The target is an EthD family reductase from Bacillaceae.

Target sequence: MNMATITFCYKTDVPFNEEYYRDKHLAWCNEVLKPLGMQRYEVKKFYQALDGSKPPYQVTTTLYFESSEALQAVLASEASQEGLKDVVNFYEGFPDMFVGEVVYQ

Starting binder: MNKEFEEIFEKVRKLAEEAGDDDALDFLRYIRRQYRRAVKKEEEEEESEEEEEELERSIRQMIFFLKQLYEQLMEKLQ

Structure prediction before any mutation:
Amino acid sequence: MNMATITFCYKTDVPFNEEYYRDKHLAWCNEVLKPLGMQRYEVKKFYQALDGSKPPYQVTTTLYFESSEALQAVLASEASQEGLKDVVNFYEGFPDMFVGEVVYQ
Amino acid sequence: MNKEFEEIFEKVRKLAEEAGDDDALDFLRYIRRQYRRAVKKEEEEEESEEEEEELERSIRQMIFFLKQLYEQLMEKLQ
């Protein structure tokens, strides 16, 4: 079965508190989401688009879940509400979110 | 003003109040703030198809979470 993913995308020109994100938000993700089936996460920072212009997102984070069922259960739970609310502490906007799956590796 | 957002928001708010669920009410306050911020930004800038699509996507994401909370509250009240 393929791992399910959700990717959070944070726009470039919106203030982003990296210290809080790294030290508090990601710590919460590890503590709360791993018992709920999150296998790992990957955080990417983008400095420029390929042509040197501003990228549309400065940061993306992909959460990898053991199954689509595990991801959907998290999204339907109080855990996802808690996680989304915490965004107010590091990002002055509402993230773009995309649900997917790993189909090729 | 998005009619679907307003309708689901109000339904969920009433259920959260009936359940006495302070965490749900706090989440609703967060979502309403994000909705108002997004709508205000749209009004203050020249609209483009890309900006309208981004706003629409953001509002649909908010509606998604409101619907999840609606189901949670319905289960609590049964």

Nothing here has been assayed: all structures and effects on binding are computed predictions.

## Design 1: positions 30, 31 and 77

Once p.Tyr30His, p.Ile31Met and p.Leu77Ala are introduced, the predicted interaction weakens sharply. The binder's Tyr30 lies against target Leu84, Lys85 and Phe94, whereas the smaller, more polar histidine hydrogen-bonds to the target backbone at Tyr91 and Gly93. Binder Met31 still meets Phe94, and position 77 makes no lasting contact. Giving up tyrosine's packing may be the main cost.

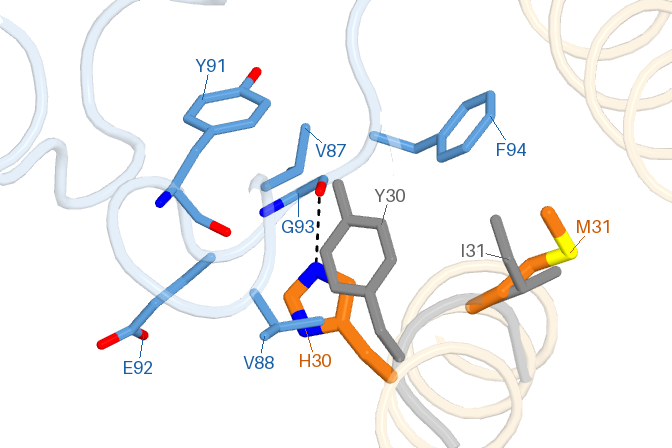
Mutations p.Tyr30His and p.Ile31Met near target Tyr91, Gly93 and Phe94, with the old binder overlaid on the new pose (old side chains gray, new orange, target blue). Dashes in these pictures mark polar contacts in a single prediction; the discussion ignores those that don't recur across predictions.

## Design 2: positions 30, 37 and 65

In the model, p.Tyr30Asn, p.Arg37Thr and p.Phe65His render the binder far less sticky toward the target. The complex cannot be placed reliably, so the new contacts are unknown. Binder Tyr30 and Phe65 both cover target Leu84, and polar replacements probably suit that greasy surface poorly.

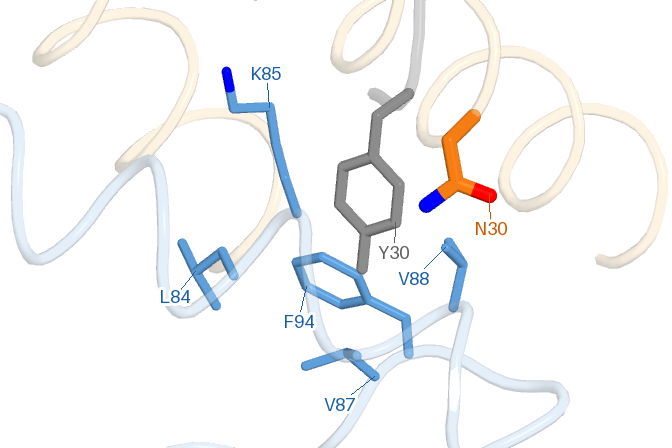
Mutation p.Tyr30Asn with target Leu84, Lys85 and Phe94.

## Design 3: positions 26, 37 and 76

The variant with p.Asp26Arg, p.Arg37Ser and p.Lys76Arg, set against the starting design, is a much weaker predicted binder. Binder Arg26 hydrogen-bonds to target Asn89 in place of aspartate's salt bridge to target Lys85. Binder Arg76 loses lysine's bridge to target Glu78, and Ser37 gives up a glancing contact. The broken charge pairs are plausible culprits.

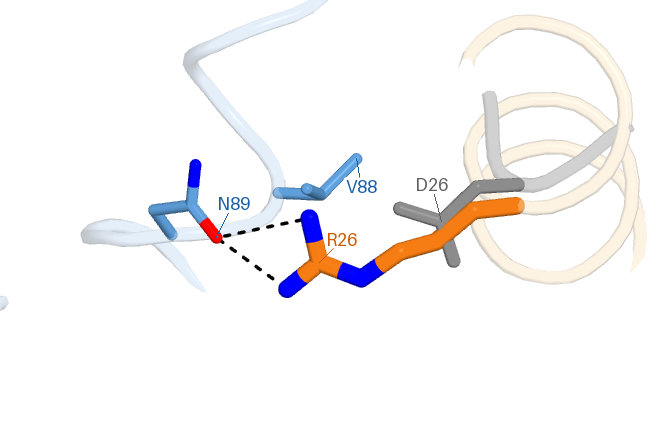
Mutation p.Asp26Arg near target Val88 and Asn89, with the old binder overlaid on the new pose.

## Design 4: positions 31, 54 and 69

Following p.Ile31Thr, p.Glu54Asp and p.Leu69Met, the modelled complex shows severely impaired binding. Binder Met69 gains packing against target Gln81, but Thr31 leaves target Phe94 and Asp54 only grazes target Lys11. The binder's Tyr30 also slips off target Leu84, so lost hydrophobic contact may outweigh the gain.

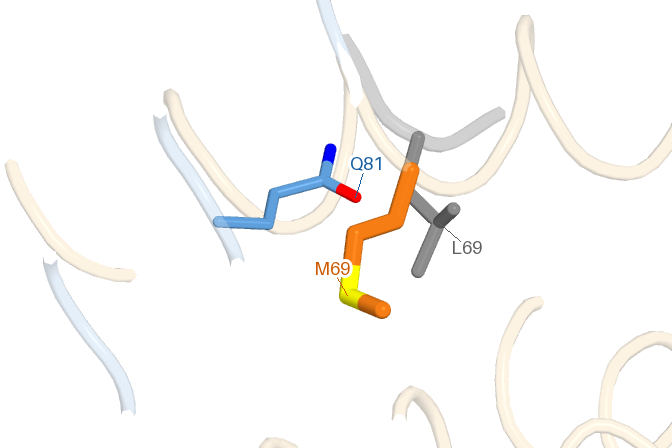
Mutation p.Leu69Met beside target Gln81.

## Design 5: positions 30, 54 and 58

The variant carrying p.Tyr30Phe, p.Glu54Asp and p.Ser58Glu is predicted to bind more strongly than the start, and becomes the working design. Lacking a hydroxyl, binder Phe30 forfeits the hydrogen bond to target Leu84, yet keeps tyrosine's packing and adds target Val88. Binder Asp54 retains the salt bridge to target Lys11 this time, while position 58 still just brushes target Phe94. A nonpolar ring may fit this patch better, though no mutation is tested alone.

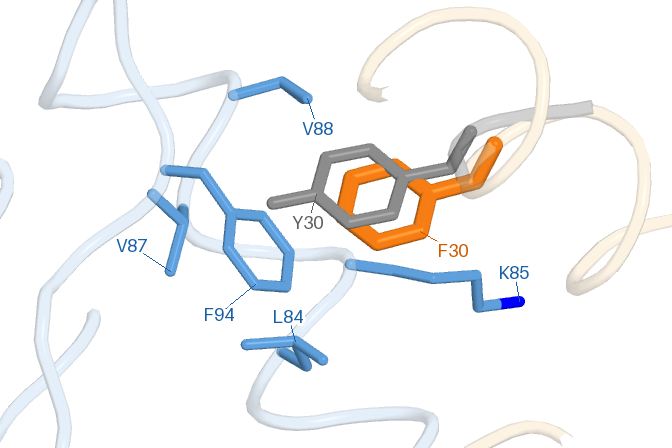
Mutation p.Tyr30Phe among target Leu84, Lys85, Val88 and Phe94.

## Design 6: positions 30, 65 and 72

The expectation is that p.Phe30Val, p.Phe65Thr and p.Gln72Arg greatly weaken binding. Of their predecessors' contacts, binder Val30 keeps only target Lys85, and Thr65 only target Leu84. Binder Arg72 swaps glutamine's hydrogen bonds for contact with target Ser77 and Glu78. Short, branched side chains probably cannot fill the space the rings leave.

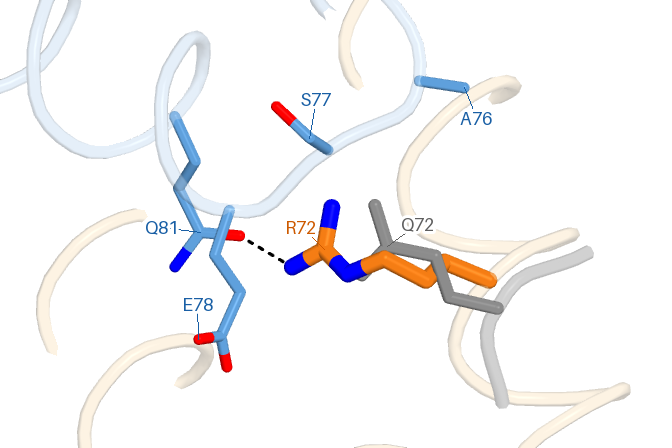
Mutation p.Gln72Arg near target Ala76, Ser77, Glu78 and Gln81.

## Design 7: positions 39, 52 and 55

With p.Val39Lys, p.Glu52Val and p.Leu55Tyr in place, the predicted interaction persists essentially unaltered. These binder positions start outside the interface, and afterward only Tyr55 skims target Lys11, which likely explains the indifference. The mutations are not kept.

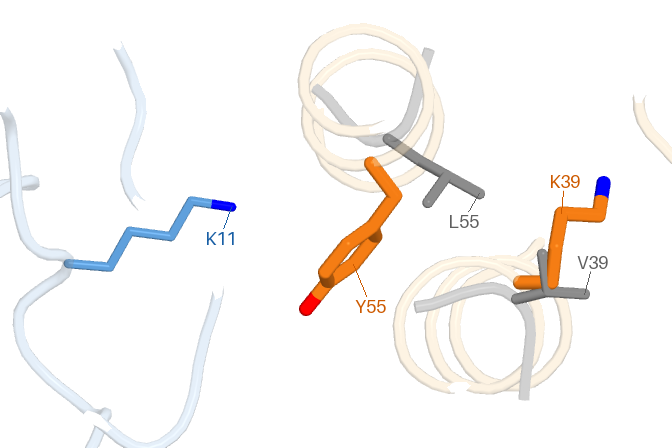
Mutations p.Leu55Tyr and p.Val39Lys with target Lys11.

## Design 8: positions 27, 65 and 72

Together, p.Phe27Ile, p.Phe65Lys and p.Gln72Arg make the modelled binder much less sticky. Binder Arg72 forms a salt bridge with target Glu78, but Ile27 loses target Leu84, and Lys65 loses target Leu75 and Met97. Putting a charge against a hydrophobic surface probably costs more than the bridge returns.

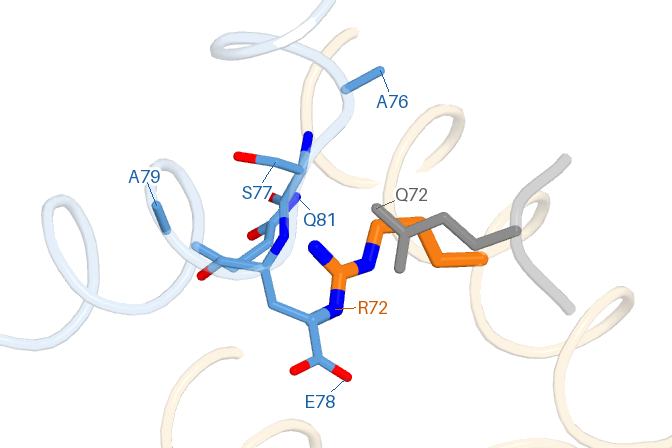
Mutation p.Gln72Arg with target Ser77, Glu78 and Gln81.

## Design 9: positions 65, 69 and 76

Set against the working design, the p.Phe65Leu, p.Leu69Ser and p.Lys76Arg variant is predicted to bind far more weakly. Binder Phe65 nestles against target Leu75, Leu84 and Met97, whereas leucine hardly reaches the target, suggesting that size matters alongside hydrophobicity. Binder position 69 stays marginal, and Arg76 again loses the bridge to target Glu78, which may also contribute.

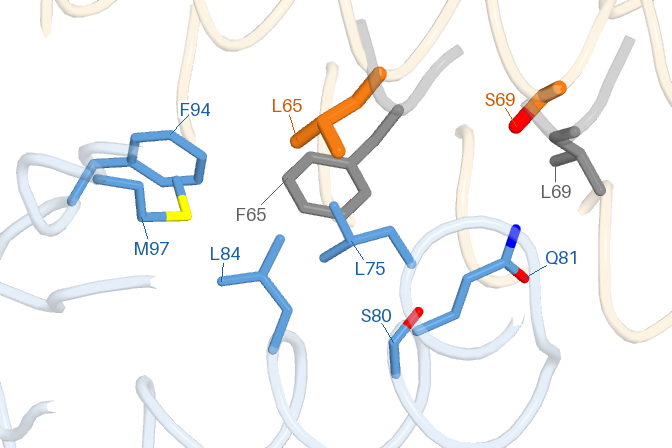
Mutations p.Phe65Leu and p.Leu69Ser near target Leu75, Gln81, Leu84 and Met97.

## Design 10: positions 51, 71 and 72

After p.Glu51Ala, p.Glu71Asn and p.Gln72Leu, the complex shows improved predicted binding, and all three join the working design. Binder Gln72 hydrogen-bonds to target Ala76 and Gln81, while leucine simply rests against target Ser77. Binder positions 51 and 71 make no sustained contact before or after, so the contacts offer no clear explanation.

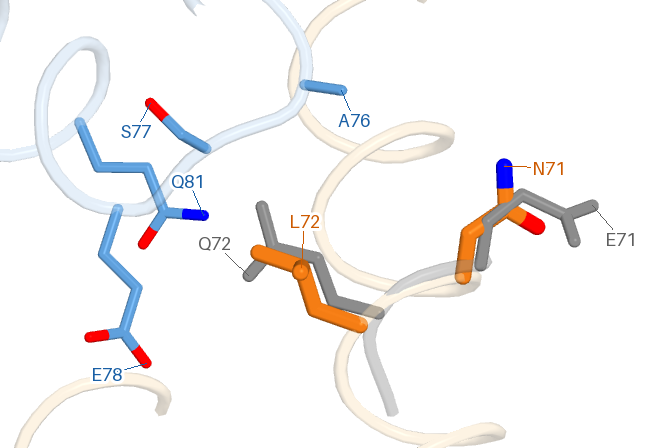
Mutations p.Gln72Leu and p.Glu71Asn with target Ala76, Ser77 and Gln81.

## Design 11: positions 37, 58 and 72

The p.Arg37Lys, p.Glu58Ser and p.Leu72Met variant is about level with the working design in computed binding, and is set aside. Binder Lys37 loses arginine's hydrogen bond to the backbone of target Glu92. Meanwhile, binder Ser58 removes a negative charge near target Asp96, and Met72 extends to target Glu78. The losses and gains may cancel.

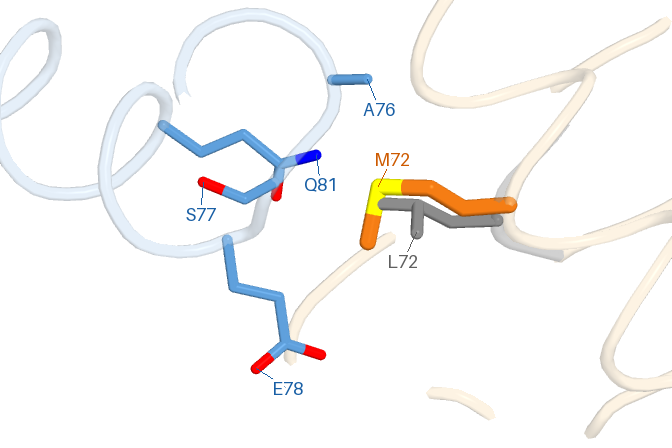
Mutation p.Leu72Met beside target Ser77 and Glu78.

## Design 12: positions 26, 57 and 68

The prediction is that p.Asp26Gln, p.Arg57Tyr and p.Gln68Lys weaken binding. Binder Gln26 still reaches target Lys85, and Tyr57 still lies on target Asp96 and Phe98, but neither neutral side chain can keep its predecessor's salt bridge. Their new hydrogen bonds apparently fail to compensate. Binder position 68 stays against target Ala76.

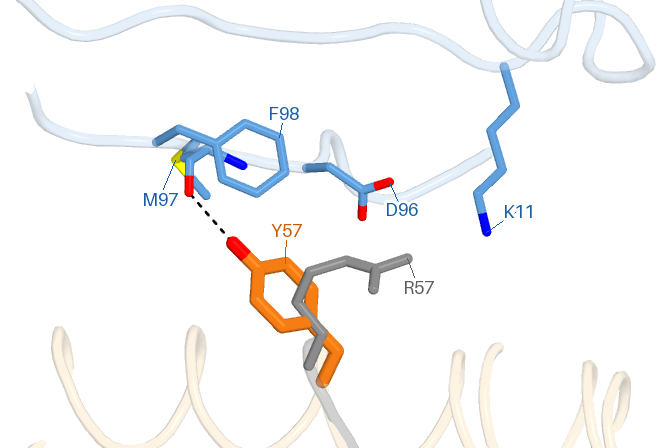
Mutation p.Arg57Tyr near target Asp96, Met97 and Phe98.

## Design 13: positions 30, 58 and 69

Once p.Phe30Ile, p.Glu58Asp and p.Leu69Tyr go in, the modelled interaction weakens. Binder Ile30 loses the ring's contacts with target Leu84, Val88 and Phe94. Binder Asp58 also leaves Phe94 while staying near the like-charged target Asp96. New packing between binder Tyr69 and target Gln81 seems too little to make up for this.

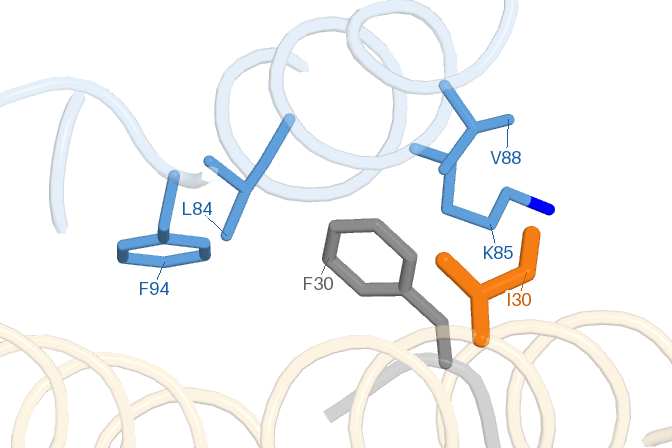
Mutation p.Phe30Ile with target Leu84, Lys85, Val88 and Phe94.

## Design 14: positions 54, 57 and 61

Mutations p.Asp54Trp, p.Arg57Asn and p.Gln61Ser are expected to leave the binder less sticky. The first two remove salt bridges to target Lys11 and Asp96. Binder Gln61 hydrogen-bonds to the target backbone at Pro95 and Met97, whereas serine only touches target Phe94. This region appears to need complementary charges and polar groups with enough reach.

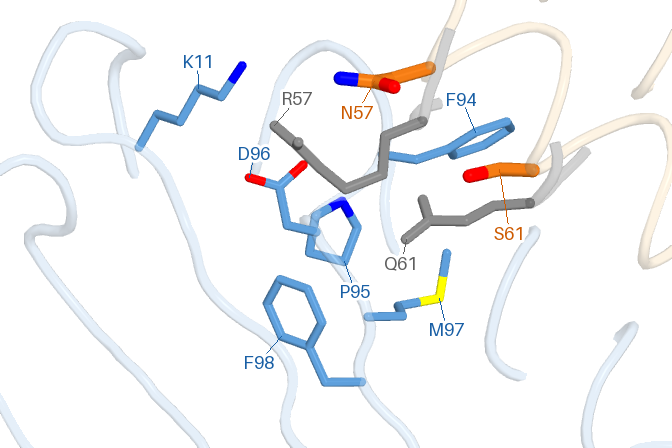
Mutations p.Gln61Ser and p.Arg57Asn near target Phe94, Pro95, Asp96 and Met97.

## Design 15: positions 31, 34 and 72

Compared with the working design, the p.Ile31Leu, p.Gln34Glu and p.Leu72Ile variant is a roughly equivalent predicted binder, and is not adopted. Binder Glu34 stays on target Phe94, which Leu31 now brushes, and Ile72 stays on target Ser77. Swaps of similar size seem tolerated here.

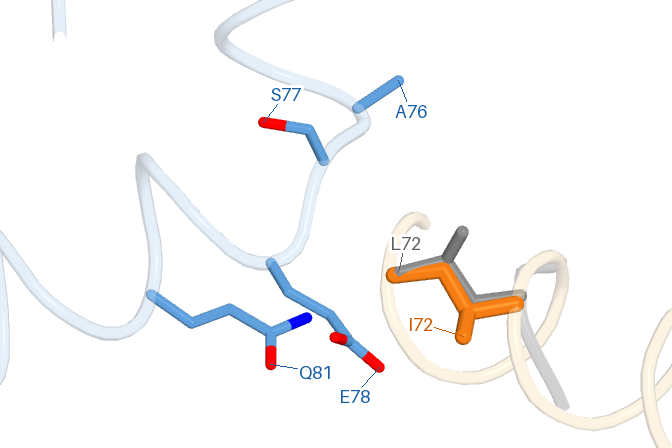
Mutation p.Leu72Ile beside target Ala76, Ser77 and Glu78.

## Design 16: positions 26, 62 and 68

Following p.Asp26Gly, p.Met62Lys and p.Gln68Leu, predicted binding is badly impaired. Binder Leu68 adds contact with target Leu75, but Gly26 loses the salt bridge to target Lys85 and may loosen its own helix. Binder Lys62 also brings a charge to target Phe94, where nonpolar methionine is probably more at home.

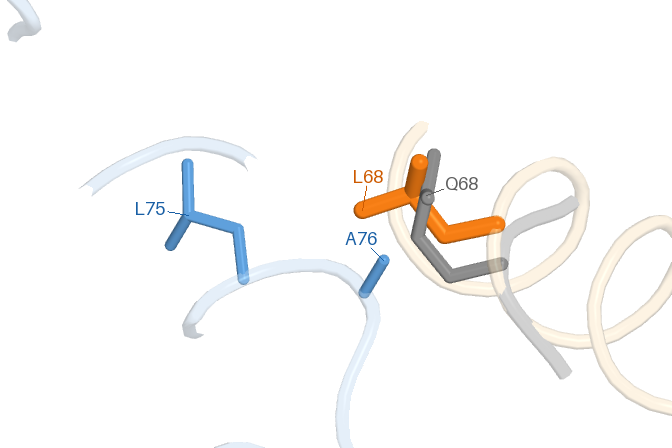
Mutation p.Gln68Leu near target Leu75 and Ala76.

## What the target favors

The best predicted binder is design 10, carrying p.Tyr30Phe, p.Glu51Ala, p.Glu54Asp, p.Ser58Glu, p.Glu71Asn and p.Gln72Leu.

Final binder: MNKEFEEIFEKVRKLAEEAGDDDALDFLRFIRRQYRRAVKKEEEEEESEEAEEDLEREIRQMIFFLKQLYNLLMEKLQ

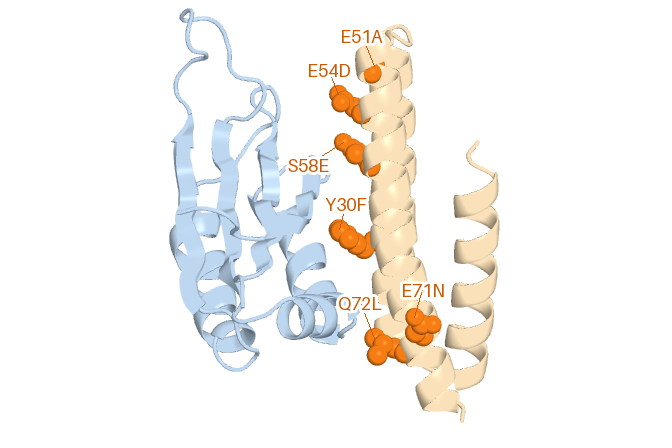
The whole final complex, with the target pale blue, the binder pale orange and side chains that differ from the start as orange spheres.

Because the mutations come in groups, each position's role is an inference. The predictions favor a bulky nonpolar center, with binder Phe27, Phe30 and Phe65 around target Leu84, and binder Met62 against target Phe94.

Around that center they favor matched polar partners: acidic binder residues at 26 and 54 for target Lys85 and Lys11, arginine at 57 for target Asp96, and glutamine at 61 for the target backbone. Binder position 72 accommodates leucine, isoleucine or methionine.

The changes to avoid, by these predictions, are replacing the central rings with smaller or more polar side chains, putting lysine at binder position 62 or 65, and neutralizing or reversing the charges at 26, 54 and 57.